Q: The target is H/ACA ribonucleoprotein complex subunit 2, from Gnathostomata.
Target sequence: MTKVKKEKVSEEGEEAGTGGTDRSYQELIAHLNPIAQPLASKKLSKKLYKCVKKAAKVKNIRRGVKEVQKFINKGEKGIVVMAGDTLPIDVYSHLPVMCEDRSLPYAYIPSKVDLGSSAGSKRPTCVILIKPHEEYQEAYDECLQEVSSLPKPL
Starting binder, 75 residues: NEEIRRLIIYLKYFIKRIIRVLKDKRRELERLLRNPDDSEEIREKIREVREEIIRYKRMLRRKERILEELERELQ

Backbone model:
Amino acid sequence: MTKVKKEKVSEEGEEAGTGGTDRSYQELIAHLNPIAQPLASKKLSKKLYKCVKKAAKVKNIRRGVKEVQKFINKGEKGIVVMAGDTLPIDVYSHLPVMCEDRSLPYAYIPSKVDLGSSAGSKRPTCVILIKPHEEYQEAYDECLQEVSSLPKPL
Amino acid sequence: NEEIRRLIIYLKYFIKRIIRVLKDKRRELERLLRNPDDSEEIREKIREVREEIIRYKRMLRRKERILEELERELQ
């Protein structure tokens, strides 16, 4: 009655549901309002979260609507990442207008919780500006290229 | 065509936000012009806000033209 022969039987019931990661993304995007465009794919969202994490470690992000808005007005360069599940959407719906005015690349990701977590915060975060920096230049350039090529509904 | 209808909804909302931003900028300009302080800092802010208003007006006209085109496509 030792730990013999238990290994095969106990795993069968729960492993069948492991394909849920794509469904989780689909569930997140189902509740986004129409102004949450352009929307990053699942792949691009993960790249953006990684870039935010790297930038946060060297204190090269701006977070929150007021701080991001202030830095856009100063002519800051960067990538603006917004969370599409922030309610009410009017809190930051002026930011896409400001980004288009300044030709700043921007994209929505589906989850303010995930965006906040990527920056090391326990609180949800609705918007982050990622500044360019040599420490993570390759990751930044990849994100910049992909965000810039997202189709914009114009 | 459902894709065109979705884009129309998006553009109408975006246009509404541009109009709101313009209204707020015009109020900001009005407040700056009534400020009796004639410092270089206030003059620079006035210049910046005036330039923003011009750019936002241009953006608004561009979006309105796109919206009109999309509405025509539904006919």
The structures and binding effects discussed here are all computed predictions; none has been measured. Briefly: Ile9Thr + Arg55Lys and binding?

A: Impairs it, by a large predicted margin. In the starting design, Ile9 on the binder's first helix packs on the target's Pro34. Arg55, on the second helix, packs on Asp101 and forms a salt bridge with it, despite the like charge of Arg102 nearby. With both mutations the model finds no dependable docked position, so no new contacts can be read. Threonine is smaller and more polar than isoleucine, which may loosen the hold on Pro34, but this pair cannot show which mutation does the damage. The starting design remains the working design.

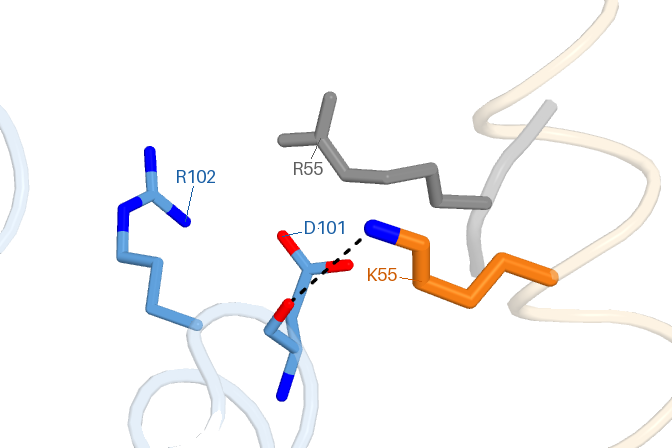
Close-up of Arg55Lys near the target's Asp101 and Arg102, with the old side chain gray, the new one orange and the target's residues blue. The close-ups each come from a single predicted structure, whose polar contacts are dashed; only those that persist from model to model count as bonds in the text.

Q: If we introduced Phe14Tyr + Glu52Phe + Arg55Tyr + Tyr56Trp, should we expect the binder to improve?

A: No, expect a steep decline. Phe14, on the first helix, packs on the target's Pro96, Val97 and Glu100. On the second helix, Glu52 pairs with Arg102, Arg55 with Asp101, and Tyr56 packs on Val97 and Asp101. The altered binder has no reliable predicted placement. Two charged partners are replaced by uncharged aromatics, a plausible cause, though the four mutations cannot be separated. The working design is unchanged.

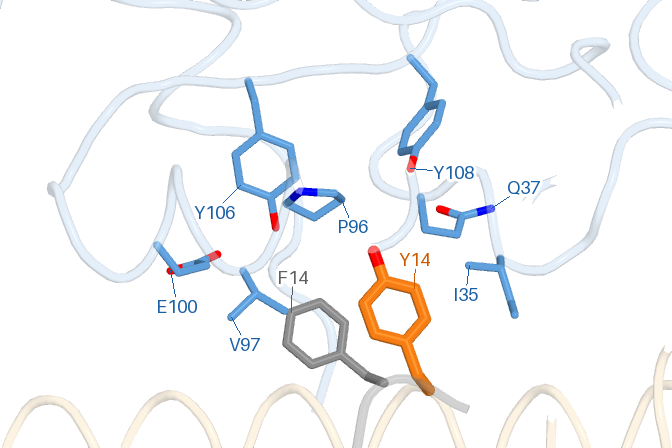
Close-up of Phe14Tyr with the target's Ile35, Gln37, Pro96, Val97, Glu100, Tyr106 and Tyr108.

Q: Imagine a version of this binder that differs from the working design only by Arg6Ile + Leu7Lys + Arg55Asp + Met59Gln. How would its affinity for the target compare?

A: Far lower than the reference, by prediction. Arg6 makes only slight contact with the target's Gln37, while Leu7 packs on Pro153. On the second helix, Arg55 pairs with Asp101 and Met59 packs on Val97, Glu100 and Asp101. None of these contacts can be traced in the candidate, because its docking is unresolved. Asp55 would set a negative charge against the target's Asp101, a likely contributor, but the blame may be shared. The candidate is set aside.

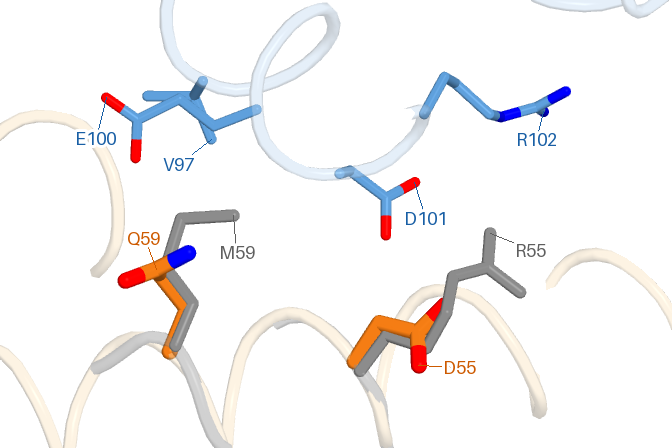
Close-up of Met59Gln and Arg55Asp, laid onto the earlier design's pose, with the target's Val97, Glu100, Asp101 and Arg102.

Q: What is the expected affinity change for the Arg6Tyr + Lys63Glu variant?

A: A large decrease. Arg6 has little to lose, with only a light touch on the target's Gln37. Lys63, towards the far end of the second helix, forms a salt bridge with Glu100 and packs on Leu154. The model cannot place the new version with confidence. Glu63 would face Glu100 with the same charge, which probably hurts, although Arg6Tyr is not ruled out as a cause. The working design stays as it was.

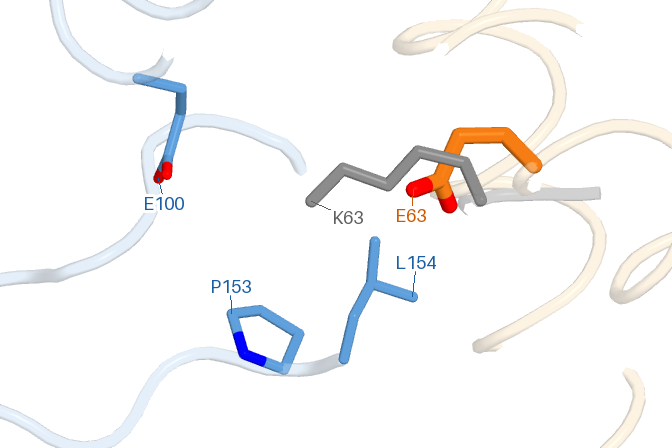
Close-up of Lys63Glu with the target's Glu100, Pro153 and Leu154.

Q: Is the interaction with the target likely to be reinforced by Tyr13His?

A: No, likely left about as is. Tyr13 sits mid-way along the first helix and packs on the target's Ile35; His13 packs on the same residue. Histidine is smaller but still aromatic, which may be why the contact survives. With no clear predicted gain, the mutation is not carried forward.

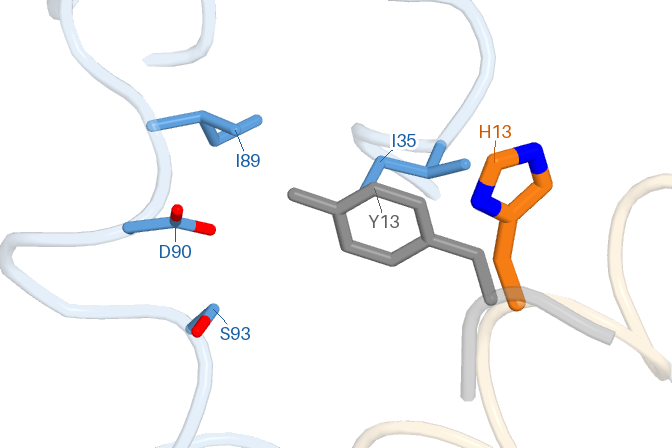
Close-up of Tyr13His with the target's Ile35, Ile89, Asp90 and Ser93.

Q: Tell me plainly whether Phe14Thr + Met59Trp helps or harms the binder's binding.

A: Harms, and severely, in the prediction. Phe14 and Met59 come from different helices but meet the same patch: both pack on the target's Val97 and Glu100, with Phe14 also on Pro96 and Met59 also on Asp101. The candidate gives no trustworthy complex to inspect. Threonine offers much less nonpolar surface than phenylalanine, and tryptophan is bulkier than methionine; either could disturb the patch. The working design is kept.

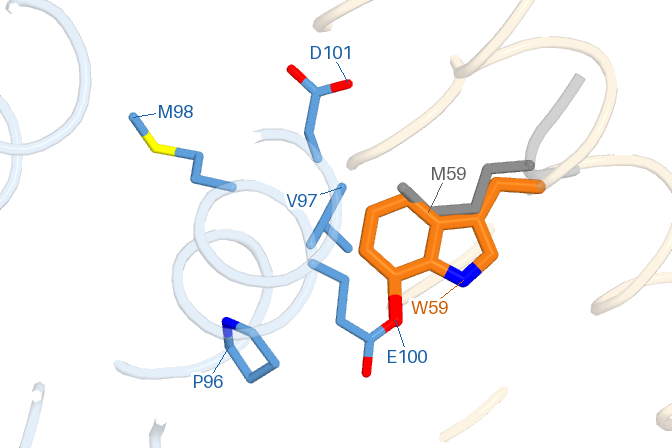
Close-up of Met59Trp with the target's Pro96, Val97, Met98, Glu100 and Asp101.

Q: Briefly: Leu7Ala + Val21Leu and binding?

A: Improves it, by prediction. Leu7 gives up its packing on the target's Pro153, and Ala7 only grazes Leu154. Further along the same helix, Val21 had slight contact with His94 and Val97, whereas Leu21 packs on both. Arg17 also gains packing on His94. The longer nonpolar side chain at 21 may outweigh what is lost at 7, though the two were not tested apart. Both mutations enter the working design.

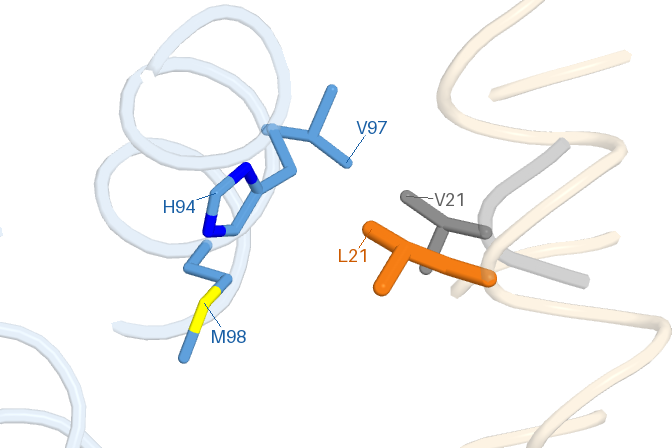
Close-up of Val21Leu with the target's His94, Val97 and Met98.

Q: If we introduced Arg17Lys into this updated design, should we expect the binder to improve?

A: No, expect a sharp decline. Arg17, on the first helix, now forms a salt bridge with the target's Asp90, hydrogen-bonds to Ser93, and packs on Ser93 and His94. With Lys17 the predicted docking becomes uncertain. Lysine keeps the positive charge, so loss of charge cannot be the explanation, and the contacts offer no clear alternative. Arg17 stays.

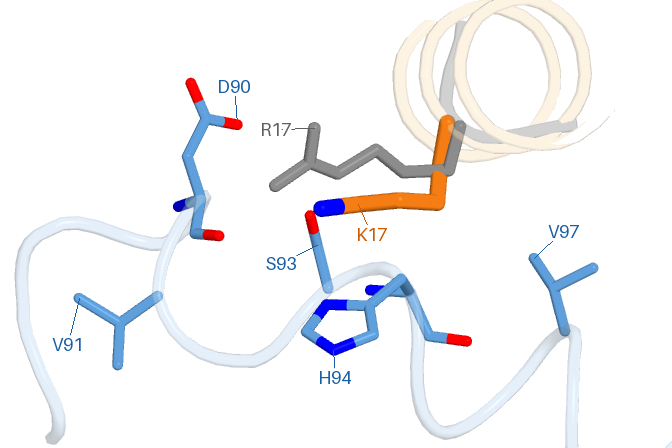
Close-up of Arg17Lys, laid onto the earlier design's pose, with the target's Asp90, Val91, Ser93, His94 and Val97.

Q: Imagine a version that differs from the working design only by Arg20Glu + Leu70Asp. How would its affinity for the target compare?

A: Comparable, roughly unchanged, according to the model. Arg20 on the first helix has no steady contact with the target, and neither does Glu20. Leu70, near the end of the second helix, only brushes Leu154, and Asp70 loses even that. Elsewhere, Tyr10 gains a hydrogen bond to the target's Tyr106. With so little contact at either site beforehand, a small effect is unsurprising. Neither mutation is adopted.

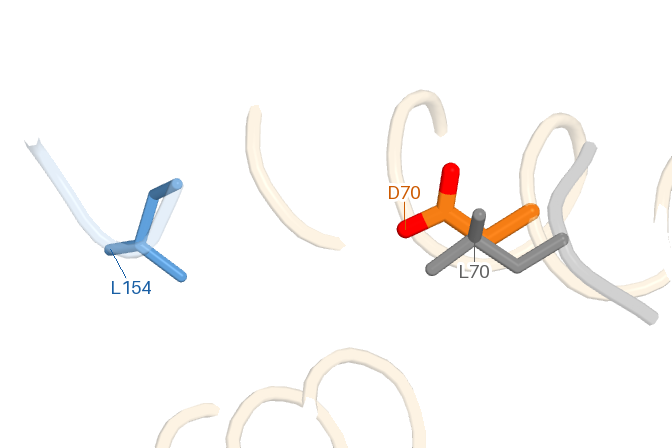
Close-up of Leu70Asp with the target's Leu154.

Q: What is the expected affinity change for the Phe14Tyr + Arg17Tyr variant?

A: A decrease. Tyr14 still packs on the target's Val97 and Glu100 and adds a hydrogen bond to Glu100, but loses Pro96. Tyr17 packs on Asp90 and Ser93 and hydrogen-bonds to Asp90, yet it gives up Arg17's salt bridge, its hydrogen bond to Ser93 and its packing on His94. Ile66, on the second helix, also loses Leu154. The lost packing may outweigh the new polar contacts, but the pair does not say which mutation costs more. The working design holds.

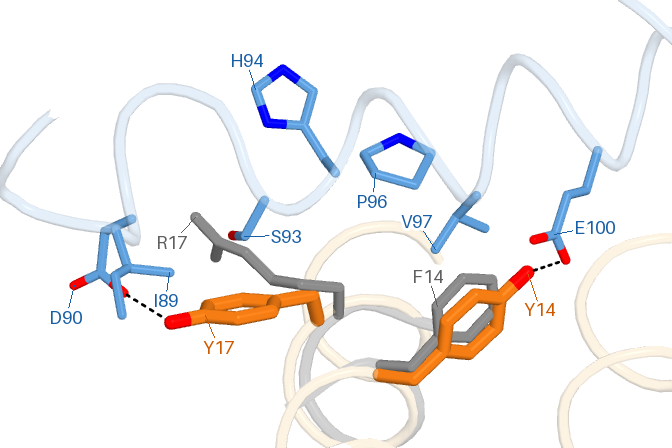
Close-up of Arg17Tyr and Phe14Tyr with the target's Ile89, Asp90, Ser93, His94, Pro96, Val97 and Glu100.

Q: Is the interaction with the target likely to be reinforced by Arg55Lys alone?

A: No, likely undermined, and badly. Arg55 forms a salt bridge with the target's Asp101, with Arg102's like charge close by. Lys55 leaves the model without a firm docked arrangement. Here the mutation stands alone, so the predicted loss belongs to it. Since lysine is also positive, charge by itself seems insufficient; arginine's greater capacity for hydrogen bonding may matter. Arg55 is retained.

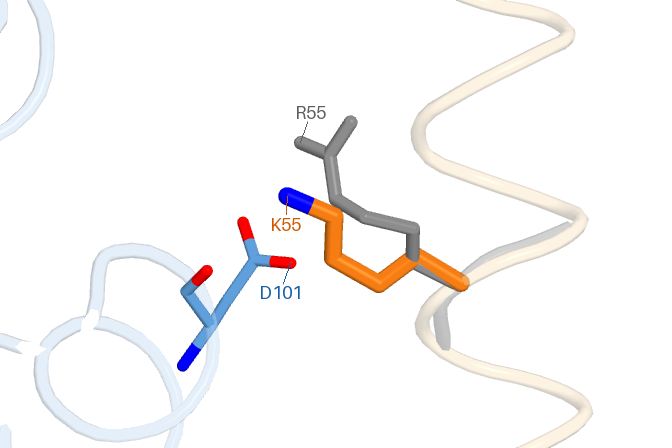
Close-up of Arg55Lys, laid onto the earlier design's pose, with the target's Asp101.

Q: Tell me plainly whether Arg17Met + Glu52His helps or harms the binder's binding.

A: Helps, in the prediction. Met17 loses Arg17's salt bridge with the target's Asp90 and its hydrogen bond to Ser93, but keeps the packing on Ser93 and His94. On the second helix, Glu52 paired with Arg102 while sitting near the like charge of Asp101; His52 instead hydrogen-bonds to Asp101. Arg20 gains a hydrogen bond to the backbone of Asp90. Relief of the repulsion at Asp101 may contribute, but credit cannot be divided between the mutations. Both join the working design.

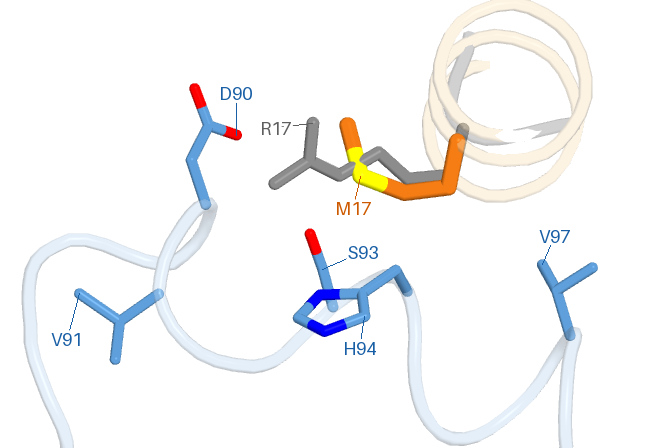
Close-up of Arg17Met with the target's Asp90, Val91, Ser93, His94 and Val97.

Q: Briefly: Leu11Glu + Tyr13His + Phe14Asp + Leu70Phe and binding?

A: Impairs it, with a large predicted loss. Before the change, Leu11 packs on the target's Leu154, Tyr13 on Ile35 and Ile89, Phe14 on Pro96, Val97 and Glu100, and Leu70 on Leu154. Afterwards, no interface can be assigned with confidence. Two nonpolar side chains on the first helix become acidic, and Asp14 would sit near Glu100, a probable source of trouble. The mutations remain untested individually here, and none is carried forward.

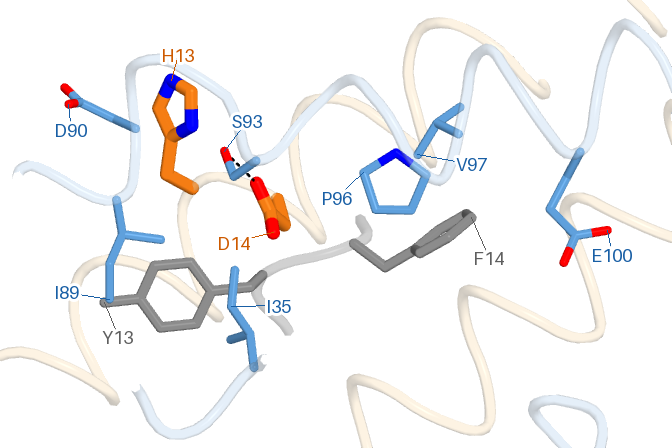
Close-up of Phe14Asp and Tyr13His with the target's Ile35, Ile89, Asp90, Ser93, Pro96, Val97 and Glu100.

Q: If we introduced Tyr13His alone into the current working design, should we expect the binder to improve?

A: Yes, improvement expected. His13 keeps Tyr13's packing on the target's Ile35 and Ile89, and adds both packing on Ser93 and a hydrogen bond to it. That polar contact was absent when the same mutation was tried in the starting design, and may account for the different outcome. His13 becomes part of the working design.

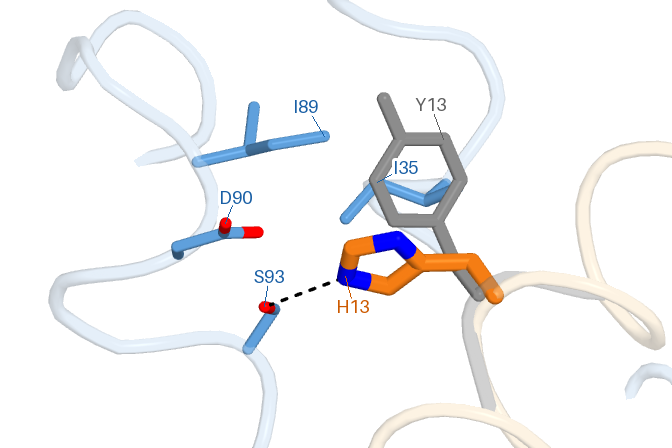
Close-up of Tyr13His with the target's Ile35, Ile89, Asp90 and Ser93.

Q: Imagine a version that differs from the working design only by Arg55His + Tyr56Asn. How would its affinity for the target compare?

A: Much lower than the reference, by prediction. These neighbours on the second helix both work on the target's Asp101: Arg55 through a salt bridge, Tyr56 by packing. The replacements yield no convincing docked structure. Asparagine lacks tyrosine's aromatic ring, and histidine is a weaker positive partner than arginine, so either change could be costly. The working design keeps Arg55 and Tyr56.

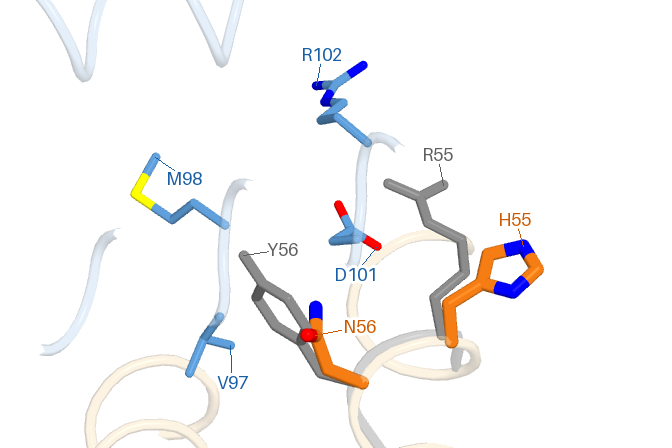
Close-up of Tyr56Asn and Arg55His, laid onto the earlier design's pose, with the target's Val97, Met98, Asp101 and Arg102.

Q: What is the expected affinity change for the Arg6Asn + Phe14Met + Lys25Glu + Leu70Phe variant?

A: An increase. Asn6 packs on the target's Pro34, where Arg6 had no steady contact, and Phe70 packs on Leu154, where Leu70 had none. Glu25 comes only lightly near Arg102. Met14 has looser contacts than Phe14, touching Ile35, Ser93, Pro96 and Val97. Tyr10, Arg20 and Leu21 gain packing on Leu154, His94 and Met98 respectively, while His13 loses packing on Ser93 and Met59 loses Val97. The added contacts at both ends may compensate for the thinner one at 14, but no single mutation earns the credit. All four are adopted.

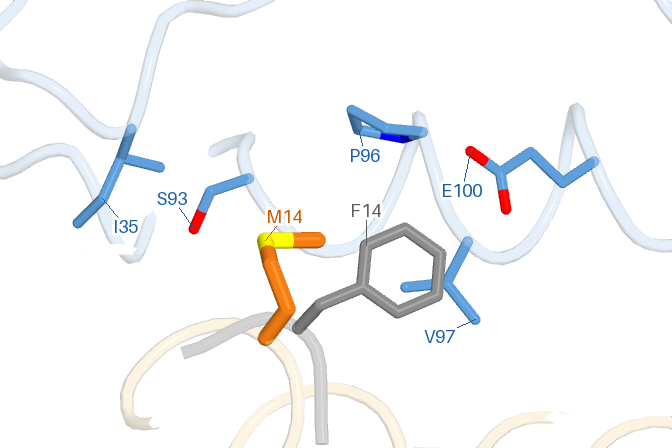
Close-up of Phe14Met with the target's Ile35, Ser93, Pro96, Val97 and Glu100.

Q: Which design is best overall, and how does it compare with the start?

A: It is the last working design, carrying Arg6Asn, Leu7Ala, Tyr13His, Phe14Met, Arg17Met, Val21Leu, Lys25Glu, Glu52His and Leu70Phe. Its predicted binding is far better than the starting design's, and the model places it with confidence.
Final design: NEEIRNAIIYLKHMIKMIIRLLKDERRELERLLRNPDDSEEIREKIREVREHIIRYKRMLRRKERILEEFERELQ

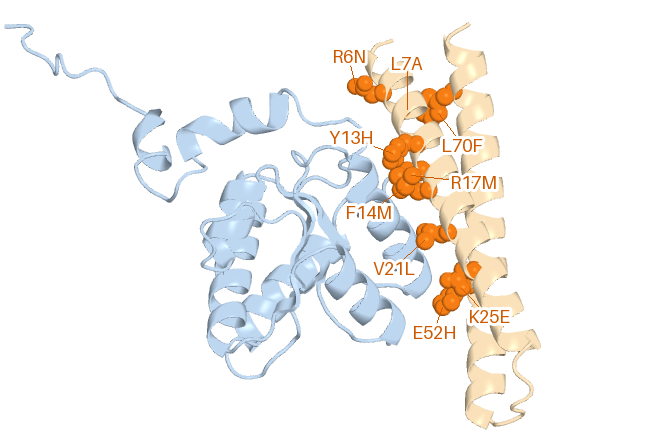
The whole final complex, with the target pale blue, the binder pale orange, and the side chains that differ from the start shown as orange spheres.

Q: What, then, does this target want from a binder?

A: The predictions favor a first helix that is mostly nonpolar where it meets the target. Ile9 covers Pro34, Leu11 reaches Leu154, and Ile18 and Leu21 lie against Val97, with Leu21 also on His94 and Met98. Position 17 favors methionine over lysine, which suggests that packing on Ser93 and His94 can matter more than a charge facing Asp90. Position 13 suits histidine, small enough to fit and able to hydrogen-bond to Ser93, though its benefit depends on the rest of the design. Position 14 accepts methionine in the best design; threonine, tyrosine and aspartate appear only in losing combinations.

On the second helix, the clearest lesson is to keep Arg55 for Asp101: even lysine is predicted to be very costly. Tyr56 and Met59 are best kept beside it, since every combination replacing them fares badly, though neither was tested alone. His52 suits the mixed charges of Asp101 and Arg102. Lys63 is the prudent choice near Glu100 and Leu154, and an aromatic at 70 can add packing on Leu154.

Avoid acidic side chains facing Asp101 or Glu100, and do not assume that a matching charge makes a safe substitute. Sites with little contact, such as 20 and 70 in the earlier design, tolerate change more readily, but can become useful as the surrounding interface shifts.